Interviewer: The target is a tail protein: MSKRPPFRARSSSVALQRAIVKEIRAQGINIWDGVNNKPEYPFIKIGEELTSGRTISKDAIGKMHNLTLHIWSDYDSSFEVKNLTDFLVDLLINSPLQLEEGFCIGKKELDHVRYTEAANGTYKNERAYLFLDFEVIDSTIDPY

The starting design is a 63-residue minibinder: KKYLIFNFFFFSEDGSELTDEQEEKADELAEELIKEYDPEDLDPEVYLDDDGILFIQFEIEVD

Structure prediction before any mutation:
């Protein structure tokens, strides 16, 4: 790594995921980085993200982000995972989500949710996958 | 163009520096991505903030 980056995000993906991590942690909910020791249930993991770079409009430059969150629960039924799912949708989609300076959200929505209670699952493997769509505008280019 | 995004984040006690162990882990993850995807150029973006969260981002172009 040839240089130290500035203190603010240089990409909309970092800005988005930082805001999501901070919002979830502020609620006292465990979130796992996928690298270090797995936290106690229940916890959230940020999953796959796909971005497409597009000019959103003539006056707005940004990207569309398709982000997946994984929710893991060891409760005896799907009650906990469904409750956490509803809470996260309210927190991240149905409430304002503030990004750090230089970025803002134009549009966000829940694409869908998938619950995994199939034959391979146990109550320790109750999972939800939240598929979320975010339009993130880079206001460093010309916000007007 | 579309990109697969791999963000690795670490929690730091004081929020200002990675430990040597965390940096070594980040390098291992970079090596795994290079081996698995054989990207033409993999130049990570690194962001360390005062809240004790480091983000290291890799982008791999896809169709």
């Amino acid at each position: 790594m040839s240089k130290r980056p500035p203190f603010r995000a240089r990409s909309s993906s970092v800005a988005l995921q930082r805001a999501i991590v901070k919002e979830i942690r502020a609620q006292g909910i465990n979130i796992w980085d996928g690298v270090n020791n797995k936290p106690e249930y229940p916890f959230i993991k940020i999953g796959e993200e796909l971005t497409s770079g597009r000019t959103i409009s003539k006056d707005a430059i940004g990207k569309m982000h398709n982000l997946t969150l994984h929710i893991w629960s060891d409760y005896d039924s799907s009650f906990e995972v469904k409750n956490l799912t509803d809470f996260l949708v309210d927190l991240l989609i149905n409430s304002p989500l503030q990004l750090e300076e230089g970025f803002c959200i134009g549009k966000k929505e829940l694409d869908h949710v998938r619950y995994t209670e199939a034959a391979n699952g146990t109550y320790k493997n109750e999972r939800a996958y939240l598929f979320l769509d975010f339009e993130v505008i880079d206001s460093t280019i010309d916000p007007y | 163009k579309k990109y697969l995004i791999f963000n690795f984040f670490f929690f730091s006690e004081d929020g200002s520096e990675l430990t040597d162990e965390q940096e070594e882990k980040a390098d291992e993850l970079a090596e795994e991505l290079i081996k698995e995807y054989d990207p033409e150029d993999l130049d990570p973006e690194v962001y360390l903030d005062d809240d004790g969260i480091l983000f290291i981002q890799f982008e791999i172009e896809v169709d």

Where do they meet?

Designer: The binder's first strand pairs with the target's edge strand around Glu49 and Thr51. Its sheet covers the target helix bearing Val14, Gln17, Arg18 and Lys22, and reaches target loops at Arg8 to Ser11 and Asp33 to Asn36. All structures and effects here come from a prediction model, and real binding may differ.

Interviewer: Each trial alters the best binder so far, the template. Take I5Y with Y47Q. Ile5 pairs with target Glu49 and touches Thr51; Tyr47 lies against target Phe7 to Ala9, Val14 and Arg18. What is the predicted impact on binding?

Designer: Negative, most likely. No reliable pose emerges. Losing Tyr47's broad ring contact could be responsible, as could crowding at position 5.

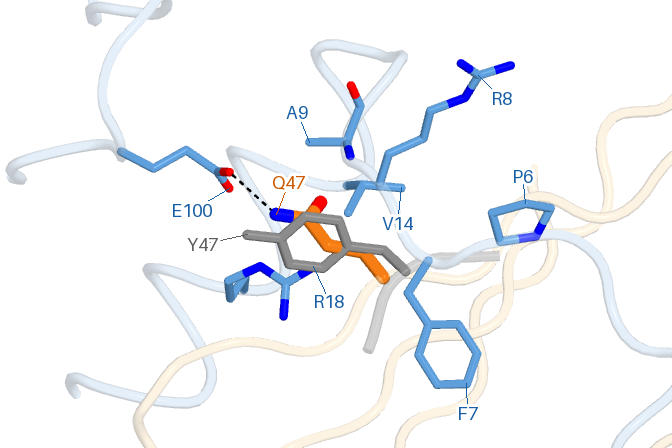
Y47Q near target Phe7, Arg8, Val14 and Arg18, with the old side chain gray, the new one orange and target residues blue. Only one of the repeated predictions is pictured each time, with dashes for its possible hydrogen bonds; the discussion ignores those that don't recur across predictions.

Interviewer: Now F11P and F55W. Phe11 rests on target Arg25, and Phe55 on target Gln17 and Arg18. Is predicted binding weaker or stronger?

Designer: Stronger, most likely, so this becomes the template. Trp55 also reaches target Val14, while Pro11 only grazes the target. The larger ring may cover the helix better, though the substitutions aren't tested separately.

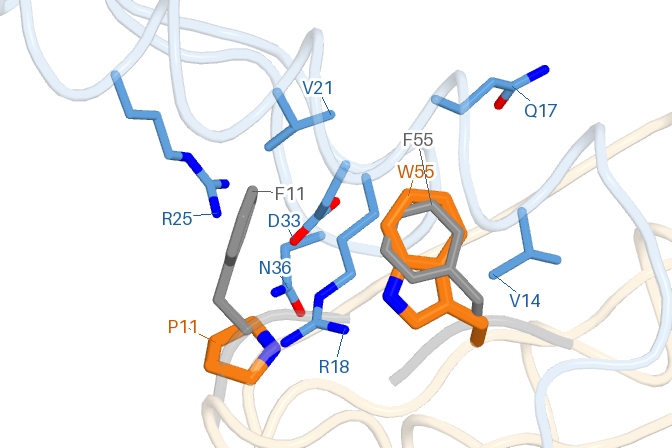
F55W and F11P with target Val14, Gln17, Arg18 and Arg25.

Interviewer: With N7I and F9H, Asn7 hydrogen-bonds to target Ser13 and Gln17, and Phe9 contacts target Val21, Ile31 and Asp33. Does the modelled binder hold more or less avidly?

Designer: More avidly, it seems, and both are kept. Ile7 sits against target Ser13, Val14 and Gln17; His9 retains only Asp33. Nonpolar packing on the helix may outweigh the lost hydrogen bonds.

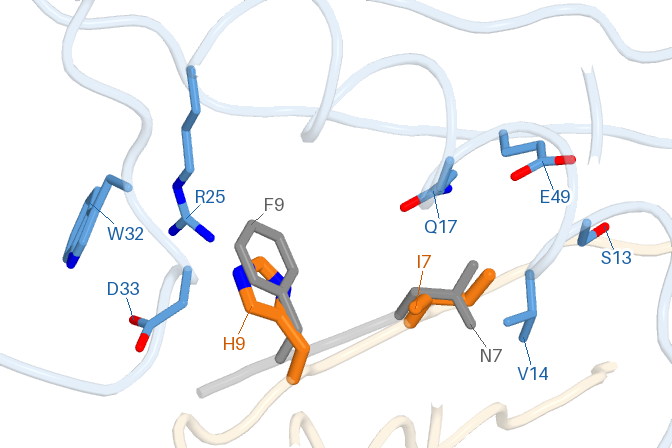
N7I and F9H with target Ser13, Val14, Gln17 and Asp33.

Interviewer: In F10D with P11I, Phe10 leans on target Val35, and Pro11 has no steady partner. How would you describe the expected impact?

Designer: Strongly negative, with no dependable pose. A charged aspartate is probably a poor neighbour for valine, though Ile11 may contribute.

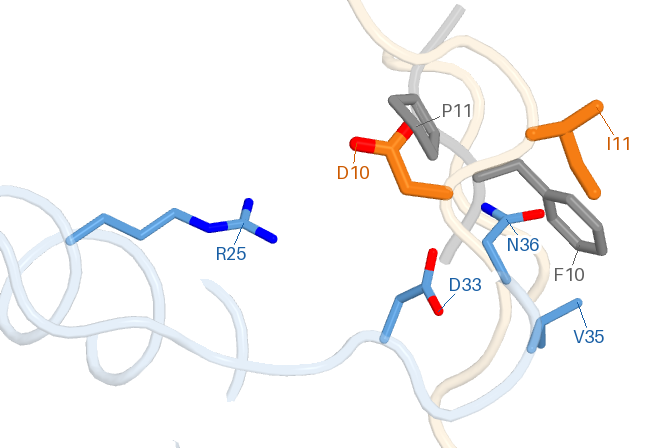
F10D and P11I laid onto the template's pose, near target Val35 and Asn36.

Interviewer: What about K1M and I5L? Lys1 skims target Thr51 to Gly53, and Ile5 lies along target Glu49 and Thr51. Weaker or stronger?

Designer: Much weaker, the model suggests; it cannot place the binder confidently. Leucine favors strands less than isoleucine, which might disturb the pairing, but Met1 could matter too.

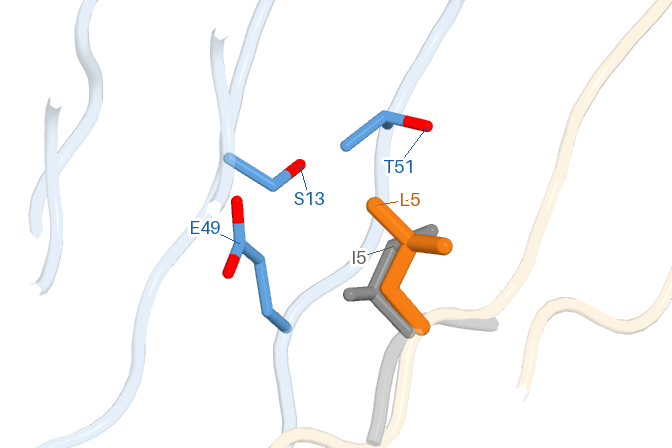
I5L beside target Ser13, Glu49 and Thr51.

Interviewer: Consider I7T and F8I. Ile7 touches target Ser13, Val14 and Gln17, while Phe8 brushes target Val35. More avid or less?

Designer: Less avid, by prediction. Thr7 keeps only target Gln17. Ile8 meets target Asp33 and Val35, and binder His9 gains hydrogen bonds to Asp33, but these apparently don't repay the lost helix packing.

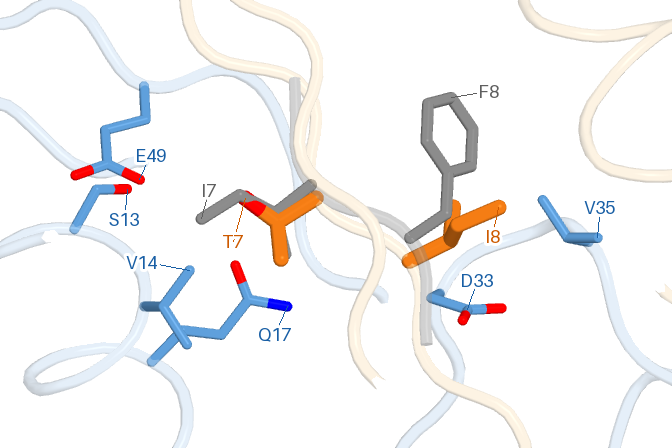
I7T and F8I with target Val14, Gln17, Asp33 and Val35.

Interviewer: E17R and D50E change loop residues that just reach target Pro6 and Arg18, respectively. What impact is expected?

Designer: Negligible, most likely, so the template stays. Arg17 finds no steady partner, and Glu50 forms a salt bridge with target Arg18. An exposed ion pair may gain little over contact with water.

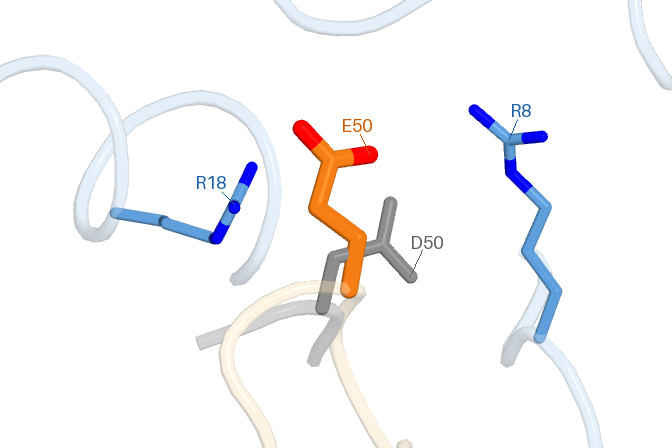
D50E with target Arg8 and Arg18.

Interviewer: I7K comes with D49N. Ile7 sits on the target helix, and Asp49 forms a salt bridge with target Arg18. Weaker or stronger?

Designer: Far weaker in the prediction, without a credible pose. Lysine brings charge into a packed spot and asparagine removes a charge facing arginine; either could hurt.

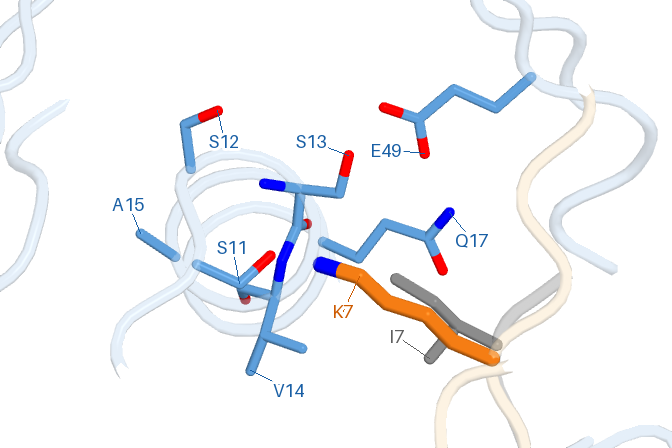
I7K laid onto the template's pose, among target Ser13, Val14 and Gln17.

Interviewer: And I7L with F10Y, where Ile7 meets that helix and Phe10 meets target Val35? More or less avid?

Designer: Much less, it seems, as the model settles on no pose. Both substitutions look conservative, but leucine's different branching or tyrosine's hydroxyl may not fit.

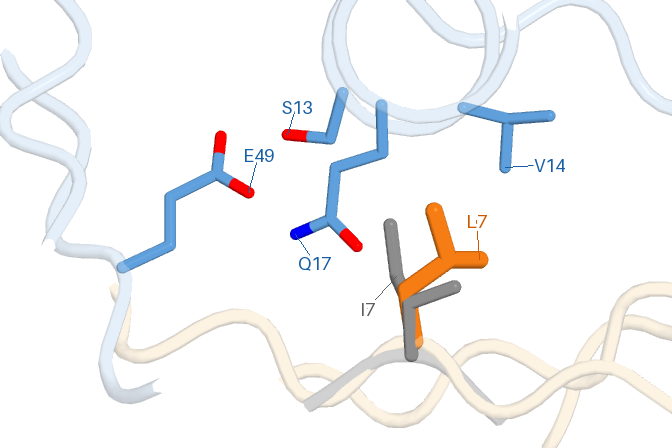
I7L laid onto the template's pose, near target Ser13, Val14 and Gln17.

Interviewer: Take K2R and D51S. Lys2 rests on target Leu50, and Asp51 bridges to target Arg18 and Lys22. What is the likely impact?

Designer: Severely negative in the model, which finds no trustworthy pose. Serine cannot form those salt bridges, a plausible cause, though Arg2 isn't cleared.

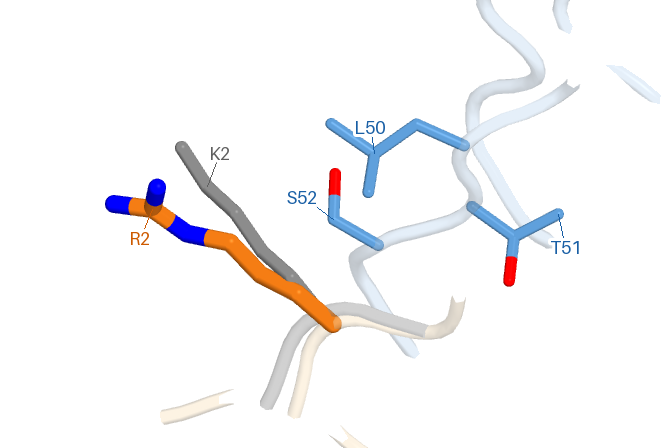
K2R laid onto the template's pose, beside target Leu50, Thr51 and Ser52.

Interviewer: F10Y and D51E alter the contact with target Val35 and the bridges to target Arg18 and Lys22. Weaker or stronger?

Designer: Predicted to be much weaker, with the pose again uncertain. Glutamate keeps the charge, so its extra length or Tyr10 may be the trouble.

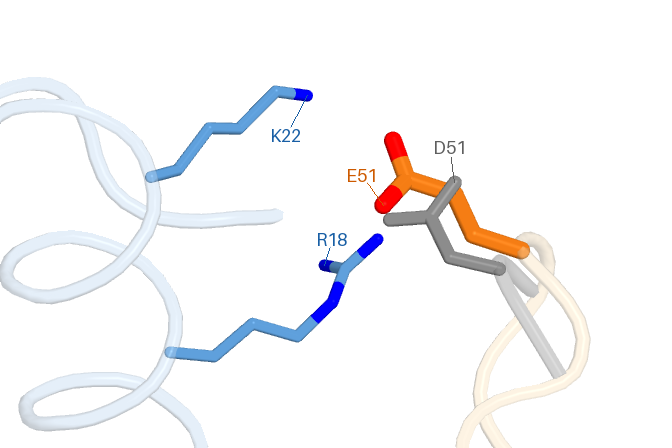
D51E with target Arg18 and Lys22.

Interviewer: In F6Y and P44V, neither old residue steadily touches the target. Is binding more or less avid?

Designer: More avid, the model suggests, and both carry forward. Tyr6 grazes target Glu48, and Val44 makes no steady contact. Elsewhere, binder His9 hydrogen-bonds to target Arg25 and binder Tyr47 gains target Ala9. Valine might steady the second strand, but the direct contacts explain little.

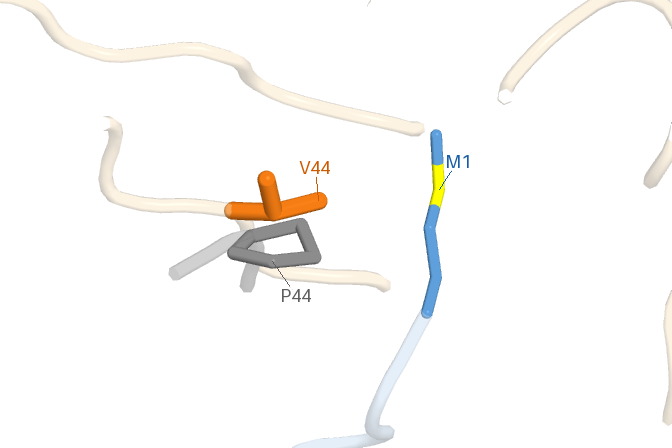
P44V with target Met1.

Interviewer: Now K1D, F8Y and F58L. Lys1 skims the target strand, Phe8 covers target Gly34 and Val35, and Phe58 has no steady target contact. The expected impact?

Designer: Negative, most likely. Asp1 and Leu58 change no contacts of their own, but Tyr8 loses target Val35, and the recent gains at binder His9 and Tyr47 vanish. The binder may sit slightly differently.

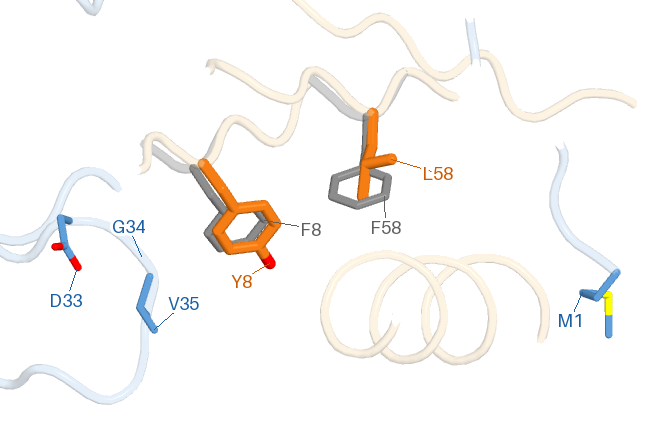
F8Y and F58L with target Met1, Gly34 and Val35.

Interviewer: Y3H comes with F10Y. Tyr3 pairs through its backbone with target Thr51, and Phe10 touches target Val35. Weaker or stronger?

Designer: Far weaker, by prediction, with no firm pose. Histidine could make the same backbone bond, which makes Tyr10 the likelier suspect.

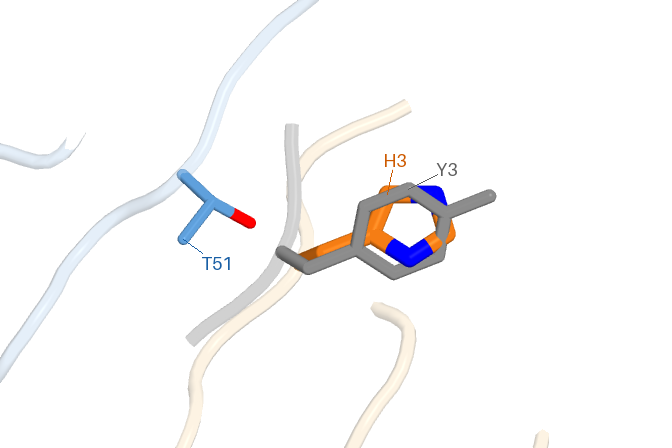
Y3H laid onto the template's pose, beside target Thr51.

Interviewer: F8M with F10Y changes both rings lying on target Val35. More or less avid?

Designer: Much less, it seems; no convincing complex is predicted. Every variant with Tyr10 has fared this way, suggesting its hydroxyl is unwelcome, although it never appears alone.

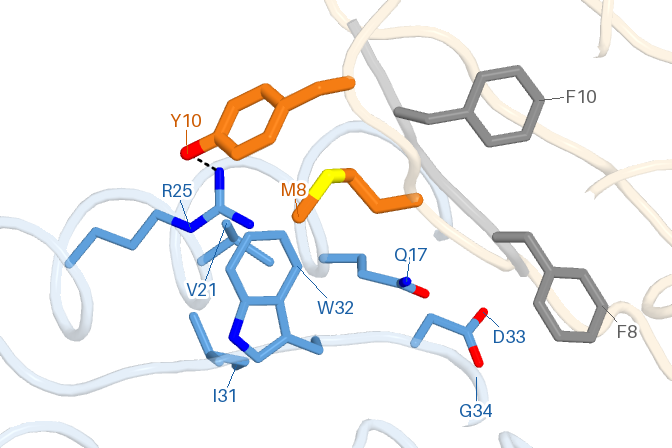
F8M and F10Y near target Val21, Arg25, Asp33 and Gly34.

Interviewer: Consider D49P and F58L. Asp49 bridges to target Arg18, while Phe58 lacks a steady target partner. What impact is predicted?

Designer: A large negative one. Neither new residue holds a target contact. Proline removes the charge and may distort the strand, while Leu58 could loosen the binder's own packing.

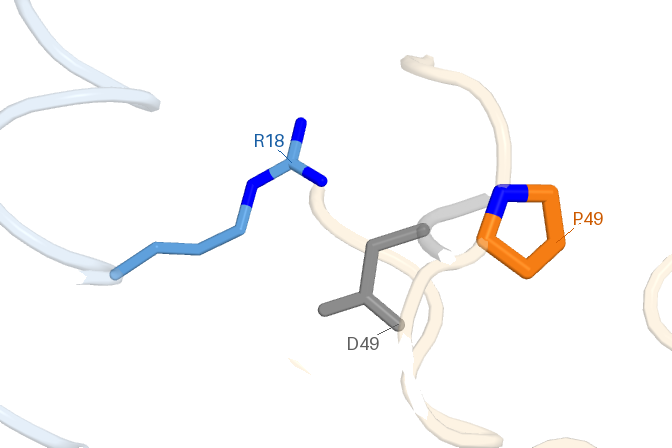
D49P with target Arg18.

Interviewer: In I5N with L48P, Ile5 pairs with and lies against target Glu49, and Leu48 has no steady target contact. Weaker or stronger?

Designer: Stronger, the model suggests, making this the template. Asn5 keeps the pairing and adds a hydrogen bond to target Thr51, so an amide may suit this polar edge. Pro48 grazes target Arg18, and binder Tyr47 gains target Ser11. The gain comes despite binder Asp49 and Asp51 losing their bridges to Arg18.

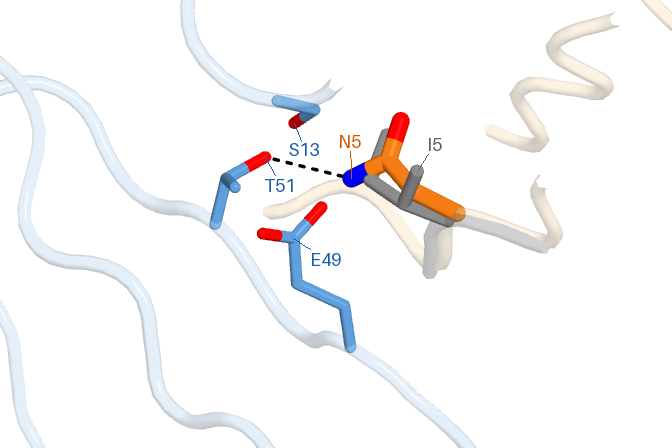
I5N with target Ser13, Glu49 and Thr51.

Interviewer: Then L4V and N5Q. Leu4 touches target Glu48 and Leu50; Asn5 bonds to target Glu49 and Thr51. More or less avid?

Designer: Apparently neither; predicted binding looks unchanged, and the template stays. Val4 loses target Leu50, while Gln5 keeps both bonds and reaches target Ser13. The two effects may cancel.

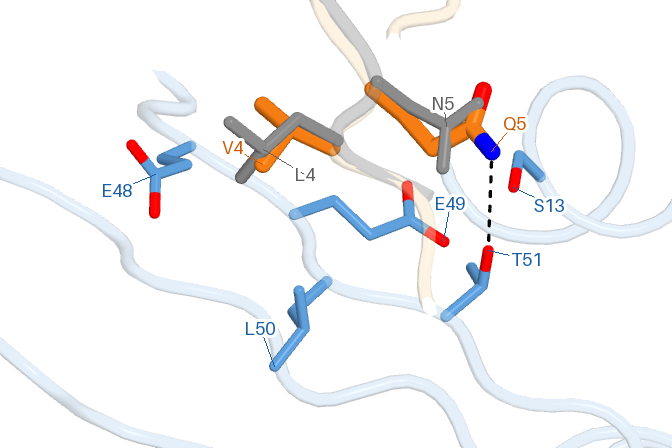
N5Q and L4V with target Ser13, Glu49, Leu50 and Thr51.

Interviewer: S16D, E36K and D41E all replace residues without steady target contacts. What impact is expected?

Designer: Positive, most likely, and all are kept. Only Lys36 reaches the target, just brushing Glu48, and binder His9 loses target Val21. Replacing an acid with a base near Glu48 may ease repulsion, but the contacts explain little.

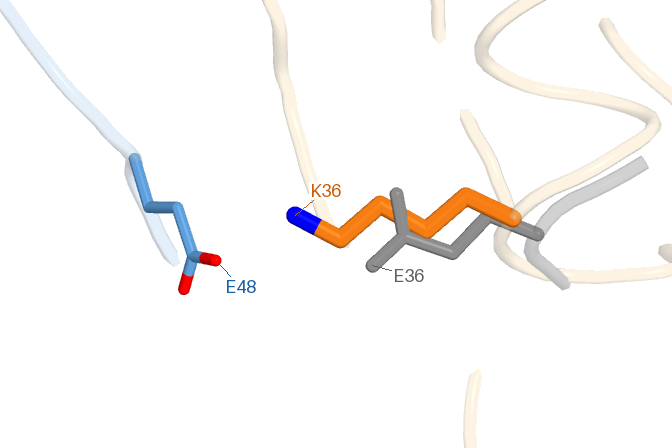
E36K with target Glu48.

Interviewer: Which design comes out best overall?

Designer: That last one, predicted to bind far better than the start, with a confident interface: KKYLNYIFHFPSEDGDELTDEQEEKADELAEELIKKYDPEELDVEVYPDDDGILWIQFEIEVD

It carries I5N, F6Y, N7I, F9H, F11P, S16D, E36K, D41E, P44V, L48P and F55W.

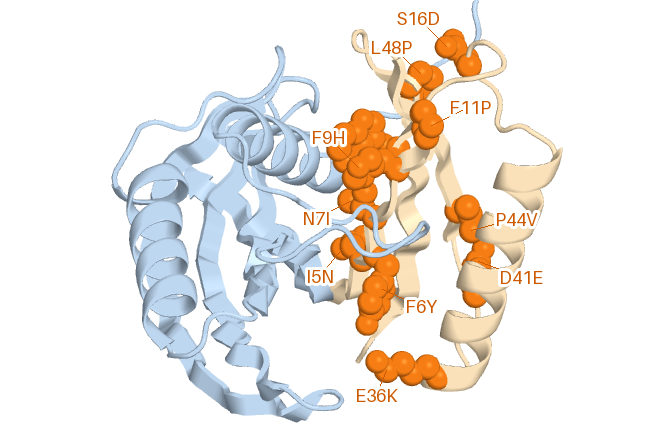
The final complex, with the target pale blue, the binder pale orange and side chains that differ from the start as orange spheres.

Interviewer: So what does this target want from a binder?

Designer: The predictions favor backbone pairing from binder positions 3 and 5 to target Thr51 and Glu49, with an amide side chain at 5 and tyrosines at 6 and 37 bonding to target Glu48. Around Val14, the target helix suits binder Ile7, Tyr47 and Trp55. Binder Phe8 and Phe10 cover target Val35, His9 bonds to target Arg25, and aspartates at 49 and 51 meet target Lys22.

The predictions discourage tyrosine or aspartate at binder position 10, threonine, lysine or leucine at 7, tyrosine or leucine at 5, and replacing Phe8, Tyr47 or either of those two aspartates. Since substitutions always come in groups, each single preference remains an inference.